Nanobody substitutions against a Cys-tRNA(Pro)/Cys-tRNA(Cys) deacylase

The target, Cys-tRNA(Pro)/Cys-tRNA(Cys) deacylase from Anaerolineae: MTKLKTRAIRELDTKGIPYRILRQAHRARNAQEAAAERGVALRQVVKTLLVKRPDGKHLIALVRGDQRLSLKKLARLVGVKKLEMAPHADVPRITGYQIGAVAPFGLRRSGLPVYVDDHILAEERVSTSAGRHDAGLELATEDLIRAVGGQVADITES

The starting nanobody binder, numbered sequentially along its chain: QVQLVESGGGLVQAGGSLRLSCAASGFTSEILRMAWYRQAPGKEREWVAAIVVSKSDTRYADSVKGRFTISRDNAKNTVYLQMNSLKPEDTAVYYCNVLAQTPAGIYYSYWGQGTQVTVSA

Predicted structure:
């Protein structure tokens, strides 16, 4: 039995959450490539984004692959004047994953606030990174939401 | 007290139409998504359609796409499923589902008692 093991997969296993591993023939560099390699629609891909507050603390935003995070909407929700995407160097240090392979599970830093775009809820099943550039996960949308917790709101540009 | 009341089920011949309604009441949490599921005898419950409340985004299972339409009225508390071109394979108990969250970010999934749809050949 040759099972891919990442911190993300271990968290799902520990929580008893069913998932499928979607192996990719090639490294995906963005959500569109990930969708193509996994055989899912772009709207089913969930991007895990690291965001930085003015005080230097971080939070996680989950958005659909065909949408862009609205830092303005998120800042309003969080109650700060502005938010910025975290510098690239923060990503592996805070999340434990490399840029382009961030899973919303198994994050190195525990207790990061999570914000989830509500448009993700239209899909029955979604796909995230498995924590590697060559593998994704597929799971029920409600299982994703329960596993990550956090607050659901409209946080994308549209 | 939260209530979901489905109505509109019944017996119809293949090729016919039915419209299901689900009236949601008693919610103190923010409703995020409303959905329809169905369960035929001896089978697992199956997702049919969903509507995201904030922007009225809709999605459909492949088996019903083009025949079923989910919609919500402007009052935000009633969801509909218009079912056209019905087939015997659509025979099932249809359930309304509402996903809501508290201000603290706790999720609750609520289910109605279901309404029977029977499609005869």
């Amino acid at each position: 039995m040759t099972k891919l093991k990442t911190r993300a997969i271990r968290e799902l296993d520990t929580k008893g959450i069913p998932y499928r591993i979607l192996r990719q023939a090639h490294r995906a560099r963005n959500a569109q490539e990930a969708a193509a390699e996994r055989g899912v629609a772009l709207r089913q891909v969930v991007k895990t984004l690291l965001v930085k507050r003015p005080d230097g603390k971080h939070l996680i935003a989950l958005v659909r692959g065909d949408q862009r995070l609205s830092l303005k909407k998120l800042a309003r929700l969080v109650g700060v004047k502005k938010l910025e995407m975290a510098p690239h160097a923060d990503v592996p240090r805070i999340t434990g994953y490399q840029i382009g392979a961030v899973a919303p599970f198994g994050l190195r830093r525990s207790g990061l606030p999570v914000y989830v775009d509500d448009h993700i809820l239209a899909e029955e099943r979604v796909s995230t990174s498995a924590g590697r550039h060559d593998a994704g996960l597929e799971l029920a949308t409600e299982d994703l939401i329960r596993a990550v917790g956090g607050q659901v709101a409209d946080i994308t540009e549209s | 007290q939260v209530q979901l009341v489905e109505s509109g089920g019944g017996l119809v011949q293949a090729g016919g139409s039915l419209r299901l309604s689900c009236a949601a009441s008693g919610f103190t949490s923010e409703i995020l998504r409303m959905a329809w599921y169905r369960q035929a005898p001896g089978k697992e419950r199956e997702w049919v359609a969903a509507i995201v409340v904030s922007k009225s985004d809709t999605r459909y299972a492949d088996s019903v796409k083009g025949r079923f339409t989910i919609s919500r009225d402007n009052a935000k508390n009633t969801v509909y499923l218009q079912m056209n071109s019905l087939k015997p394979e659509d025979t099932a108990v249809y359930y309304c589902n509402v996903l809501a969250q508290t201000p603290a970010g706790i999720y609750y999934s609520y289910w109605g008692q279901g309404t029977q749809v029977t499609v005869s050949a």

Every structure and outcome here is a computed prediction, and nothing has been measured.

1. Problem: What does L99Y, in the binder's CDR3, do to the starting design? Solution: Computed binding stays about level. Tyrosine keeps the leucine's contacts with target L121 and E142 and also reaches I145, while binder framework residue Y37 gains a hydrogen bond to target E124. The ring seems to fit without adding much, and the starting design remains the incumbent.

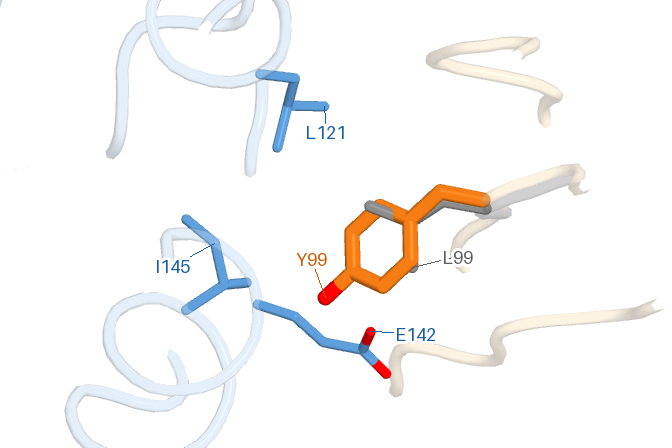
Binder L99Y beside target L121, E142 and I145, with the old side chain gray, the new one orange and target residues blue, as in every close-up. Dashes in these pictures mark polar contacts in a single prediction; the discussion ignores those that don't recur across predictions.

2. Problem: How does a candidate with L32R in CDR1 fare? Solution: Predicted affinity falls sharply. Leucine rests against target L121 and V152, whereas arginine offers only a hydrogen bond to the V152 backbone. That is probably poor compensation for a lost hydrophobic contact.

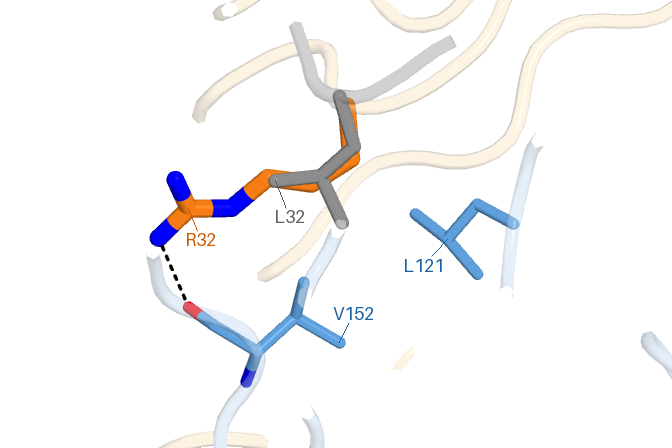
Binder L32R with target L121 and V152.

3. Problem: What happens when R33W, D57T and Q101N change all three CDRs together? Solution: Computed binding goes far down, and the candidate has no reliable placement. In the incumbent, R33 and D57 form salt bridges with target E142 and R64, respectively, and Q101 hydrogen-bonds to the target's V152 backbone. Both charges disappear and the amide is shortened, but the blame cannot be divided.

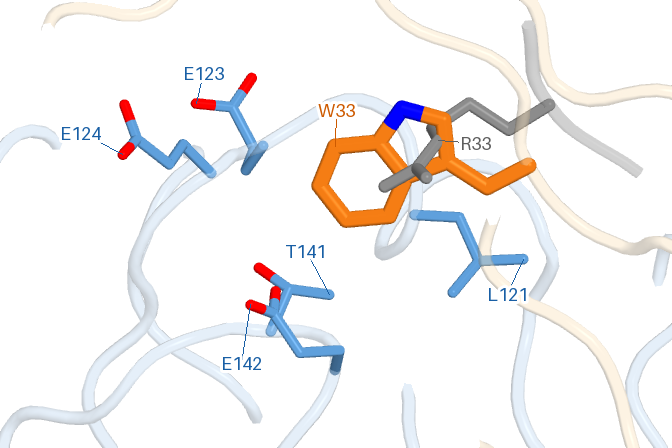
Binder R33W with target L121, E123, E124, T141 and E142.

4. Problem: What comes of S109N in CDR3? Solution: It is predicted to be harmful. Serine only grazes target E142 and R146, while asparagine makes a hydrogen bond to E142. The contacts do not explain the decline, and a new hydrogen bond evidently guarantees nothing.

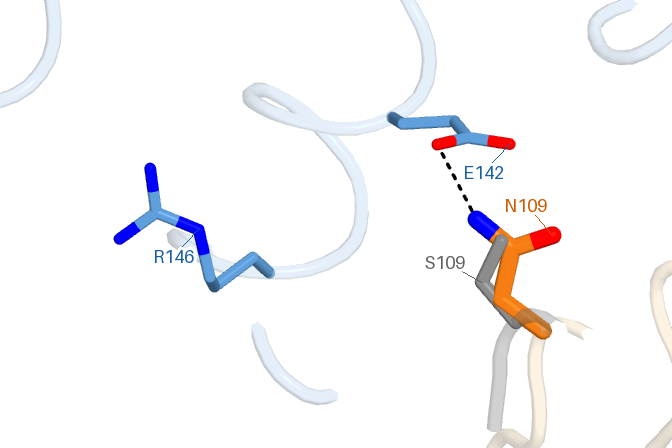
Binder S109N with target E142 and R146.

5. Problem: How does L32Y, an aromatic substitution in CDR1, compare with the incumbent? Solution: Predicted affinity is lower. Tyrosine still lies against target L121 and V152, but binder Q101 loses its hold on V152, and binder Y107 bonds to that backbone instead. The larger ring may disturb its CDR3 neighbours, so leucine's size appears to matter along with its hydrophobicity.

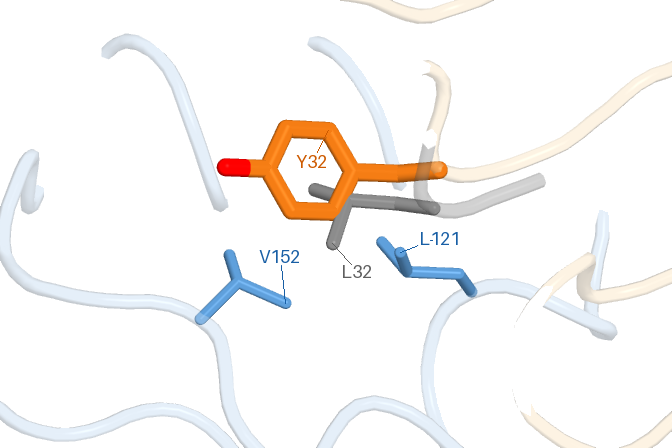
Binder L32Y with target L121 and V152.

6. Problem: What follows from combining V52E and R59V in CDR2 with Y107Q in CDR3? Solution: The set is predicted to be very harmful, and no dependable complex emerges. Previously V52 sits against target D118, L121 and A122, R59 pairs with target E123, and Y107 covers target I145, G149 and V152. An acid near D118, a lost salt bridge and a lost ring are all plausible causes, and this candidate cannot separate them.

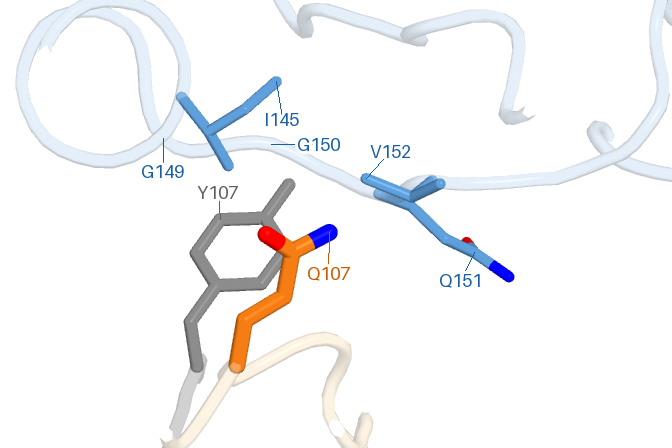
Binder Y107Q, with the candidate laid onto the earlier design's pose, beside target I145, G149, G150, Q151 and V152.

7. Problem: What is the effect of G105N in CDR3? Solution: It is predicted to be harmless, with no real gain. Glycine hardly reaches target G150, while asparagine settles against G150 and Q151. The extra contact seems to count for little, and the incumbent stays.

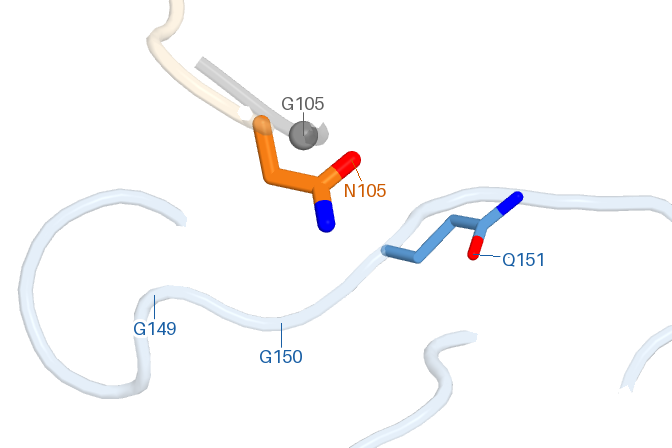
Binder G105N with target G149, G150 and Q151.

8. Problem: Where does R59M, alone in CDR2, take the design? Solution: Computed binding drops steeply, and the binder's position becomes uncertain. Arginine lies along target R43, A122 and E123 and forms a salt bridge with E123. Methionine removes the positive charge near R43 but cannot form that bridge. The pairing with E123 probably outweighs any repulsion, a reading that also fits the candidate containing R59V.

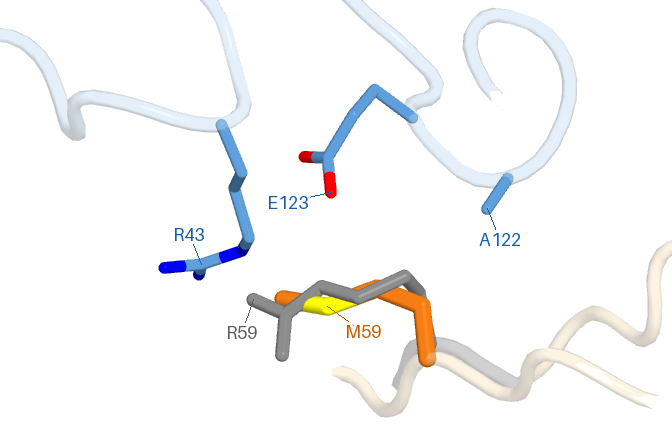
Binder R59M with target R43, A122 and E123.

9. Problem: How do L32Y, S54G and G105K, one in each CDR, behave together? Solution: Predicted affinity is far lower, with no trustworthy binding arrangement. L32Y is already unfavorable alone, glycine cannot supply the S54 side chain's hydrogen bond to target D118, and lysine adds bulk and charge near target G150. The fall exceeds that for L32Y alone, but the other substitutions' shares are unknown.

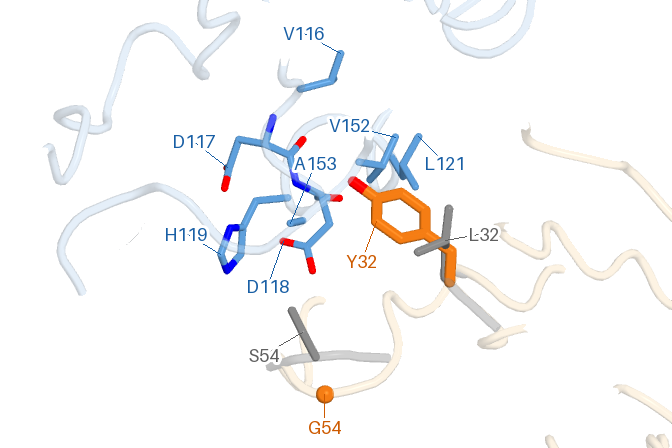
Binder L32Y and S54G, with the candidate laid onto the earlier design's pose, beside target V116, D117, D118, H119, L121, V152 and A153.

10. Problem: What does S54R in CDR2 do? Solution: Predicted affinity rises. Serine only hydrogen-bonds to target D118, whereas arginine lies against it, forms a salt bridge with it and also bonds to the target's V152 backbone. Its length and charge appear well matched to this acidic spot. Binder K55, L99 and Y107 add contacts with target D118, I145 and R146, respectively, although binder Q101 no longer nestles against V152. This candidate becomes the incumbent.

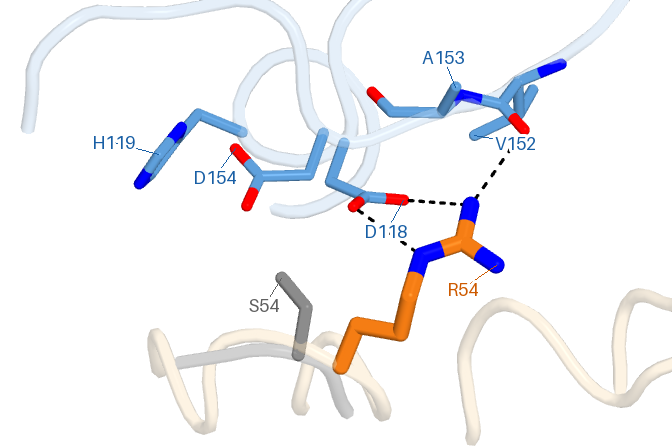
Binder S54R with target D118, H119, V152, A153 and D154.

11. Problem: With R54 in place, what results from S109G in CDR3? Solution: Computed binding goes down. In this incumbent the serine hydrogen-bonds to target E142, which glycine scarcely contacts. Binder K55 also loses its bond to the target's S158 backbone, and binder Y107 leaves target R146. Since asparagine is unfavorable too, the position may suit a small hydroxyl specifically.

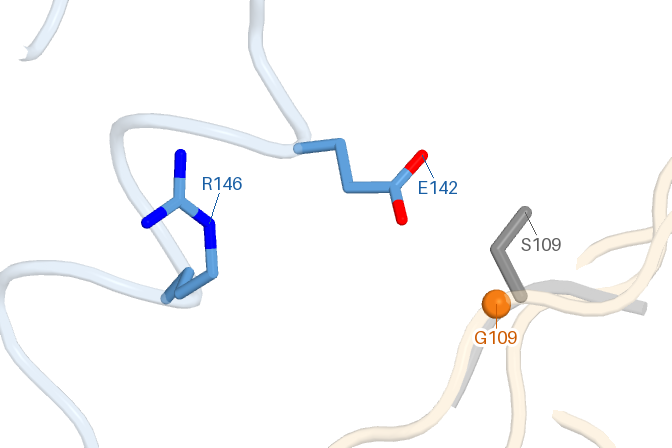
Binder S109G with target E142 and R146.

12. Problem: What happens in CDR2 with R54G? Solution: Predicted affinity falls a long way. The salt bridge to target D118 and the bond to the V152 backbone vanish, and glycine makes no lasting contact. Binder K55 takes up a salt bridge with D118 and moves away from target K73 and S158, which does not rescue the candidate. Arginine's ability to link D118 and V152 seems hard to replace.

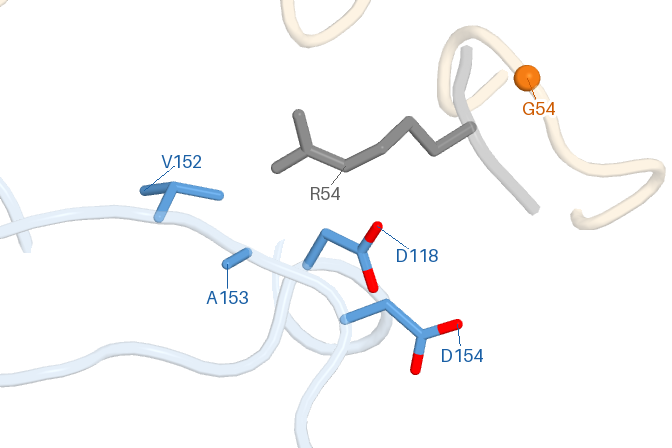
Binder R54G with target D118, V152, A153 and D154.

13. Problem: How does the design respond to Y107L in CDR3? Solution: The substitution is predicted to be helpful. Tyrosine touches target I145, R146, G149 and V152 and bonds to the G149 and G150 backbone. Leucine lies instead against the helical residues E142, I145 and R146, and its own backbone hydrogen-bonds to R146. A compact hydrophobic side chain may seat better on this helix. The gain comes even though binder R33 loses its salt bridge with target E142 and binder L99 leaves target L121 and I145. The new incumbent carries S54R and Y107L.

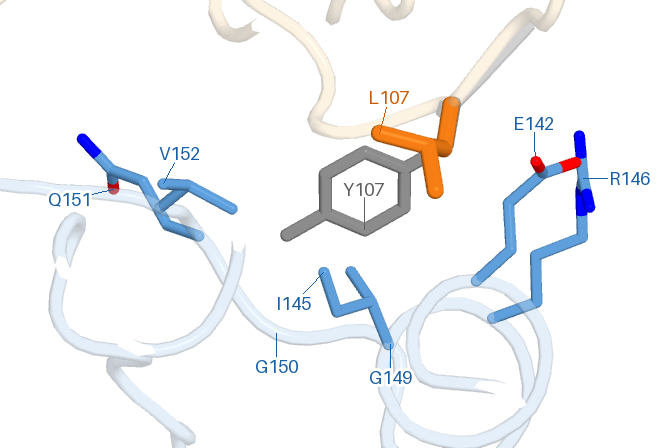
Binder Y107L with target E142, I145, R146, G149, G150, Q151 and V152.

14. Problem: What does G105N do in a CDR3 that now contains L107? Solution: Predicted affinity is essentially unchanged. Asparagine again turns a glancing contact with target G150 into closer contact with G150 and Q151. The position tolerates it in both backgrounds without clear benefit, and glycine stays.

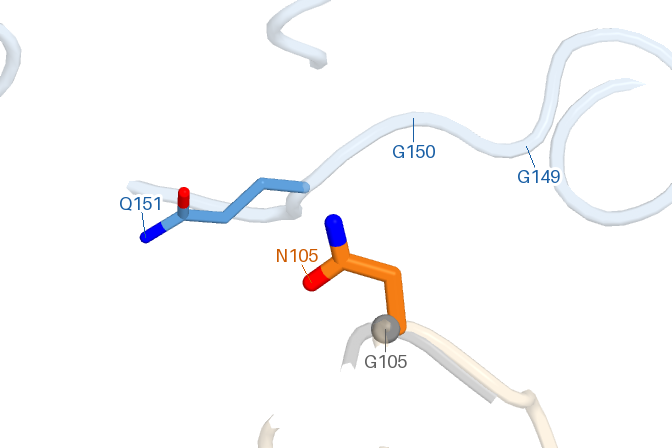
Binder G105N with target G149, G150 and Q151.

15. Problem: What is the result of Q101K in CDR3? Solution: Computed binding goes down heavily. Glutamine here bonds to the backbone of target G150 and V152 and rests against V152, while lysine keeps only the V152 bond. Binder V52 also loses contact with target D118, and binder L107 its bond to R146. An amide can both donate and accept hydrogen bonds, which likely suits this exposed backbone better than an amine that only donates.

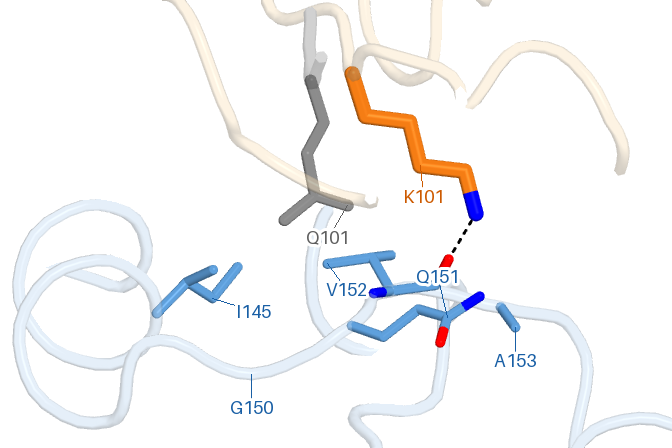
Binder Q101K with target I145, G150, Q151, V152 and A153.

16. Problem: What do S29A in CDR1, D57E in CDR2 and A104G in CDR3 do together? Solution: Predicted affinity is higher. Positions 29 and 104 make no stable target contact before or after. Glutamate at 57 keeps the salt bridge with target R64, adds a hydrogen bond to H119 and touches A122, while binder K55 loses close contact with target D154. The longer acid is a plausible contributor, but no candidate isolates it, and the others could affect loop shape. All three pass into the new incumbent.

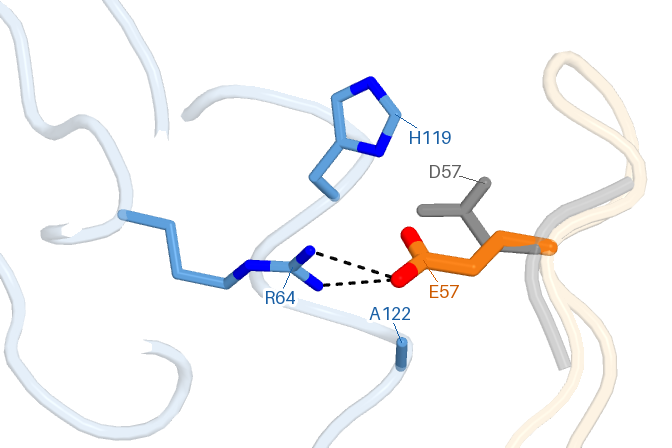
Binder D57E with target R64, H119 and A122.

17. Problem: How does Q101K in CDR3 fare against this incumbent? Solution: It is predicted to be strongly harmful. Glutamine now engages target Q151 as well as G150 and V152, and lysine again retains only the bond to the V152 backbone. Binder R54 loses its own bond there, and binder Y37 and L107 lose contacts with target E124 and R146, respectively. The glutamine may therefore help position much of the interface.

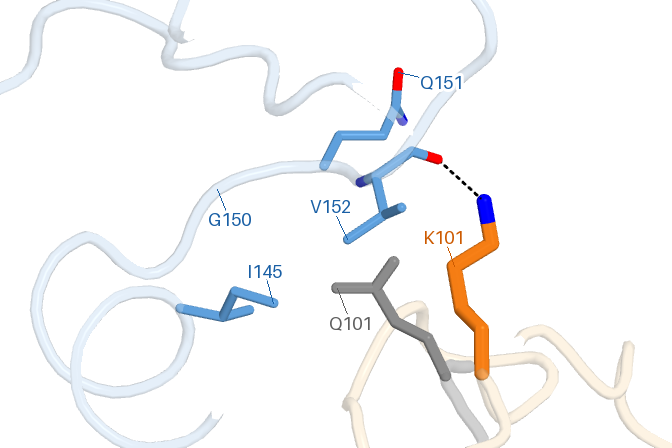
Binder Q101K with target I145, G150, Q151 and V152.

18. Problem: What does V52D in CDR2 bring? Solution: Predicted affinity falls drastically, and the complex cannot be modelled with confidence. Valine fits against target D118, L121 and A122. Aspartate would probably bury a charge against a hydrophobic surface and repel D118, a reading consistent with the candidate containing V52E.

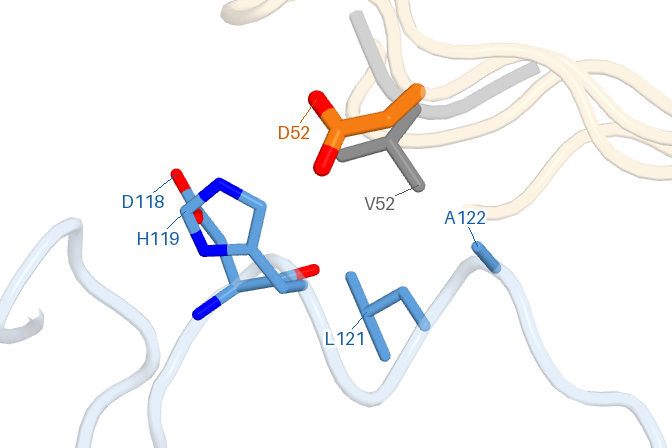
Binder V52D with target D118, H119, L121 and A122.

The best design carries S29A, S54R, D57E, A104G and Y107L, and has a confidently modelled interface and far higher predicted affinity than the start: QVQLVESGGGLVQAGGSLRLSCAASGFTAEILRMAWYRQAPGKEREWVAAIVVRKSETRYADSVKGRFTISRDNAKNTVYLQMNSLKPEDTAVYYCNVLAQTPGGILYSYWGQGTQVTVSA

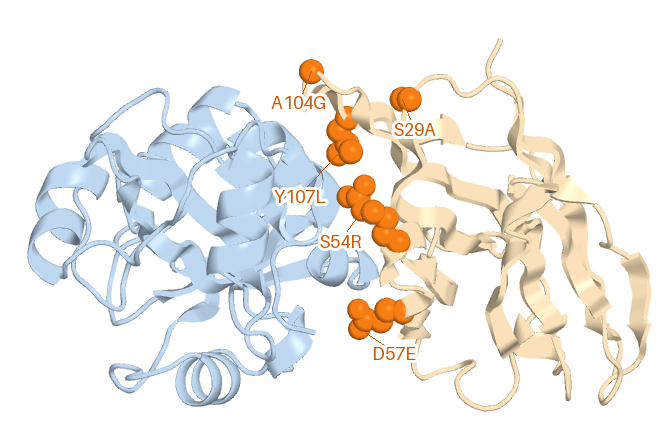
The whole final complex, with the target pale blue, the binder pale orange and side chains that differ from the start as orange spheres.

For this target, the predictions favor compact hydrophobic side chains on the binder: L32 against target L121 and V152, V52 against L121 and A122, and L107 on the helix bearing E142, I145 and R146. Around these they favor matched charges, with binder R54 facing target D118, R59 facing E123 and an acid at 57 facing R64. They also favor neutral hydrogen-bonding groups, namely binder Q101 along target G150 to V152 and S109 beside E142. Binder K55, paired with target D154, and framework residues Y37 and W47, against target E124, contribute contacts but are never varied.

The predictions disfavor arginine or tyrosine at binder position 32, an acid at 52, glycine at 54, loss of the arginine at 59, lysine at 101, and asparagine or glycine at 109. Tyrosine at 99 and asparagine at 105 are tolerated, but their added contacts bring no clear computed gain.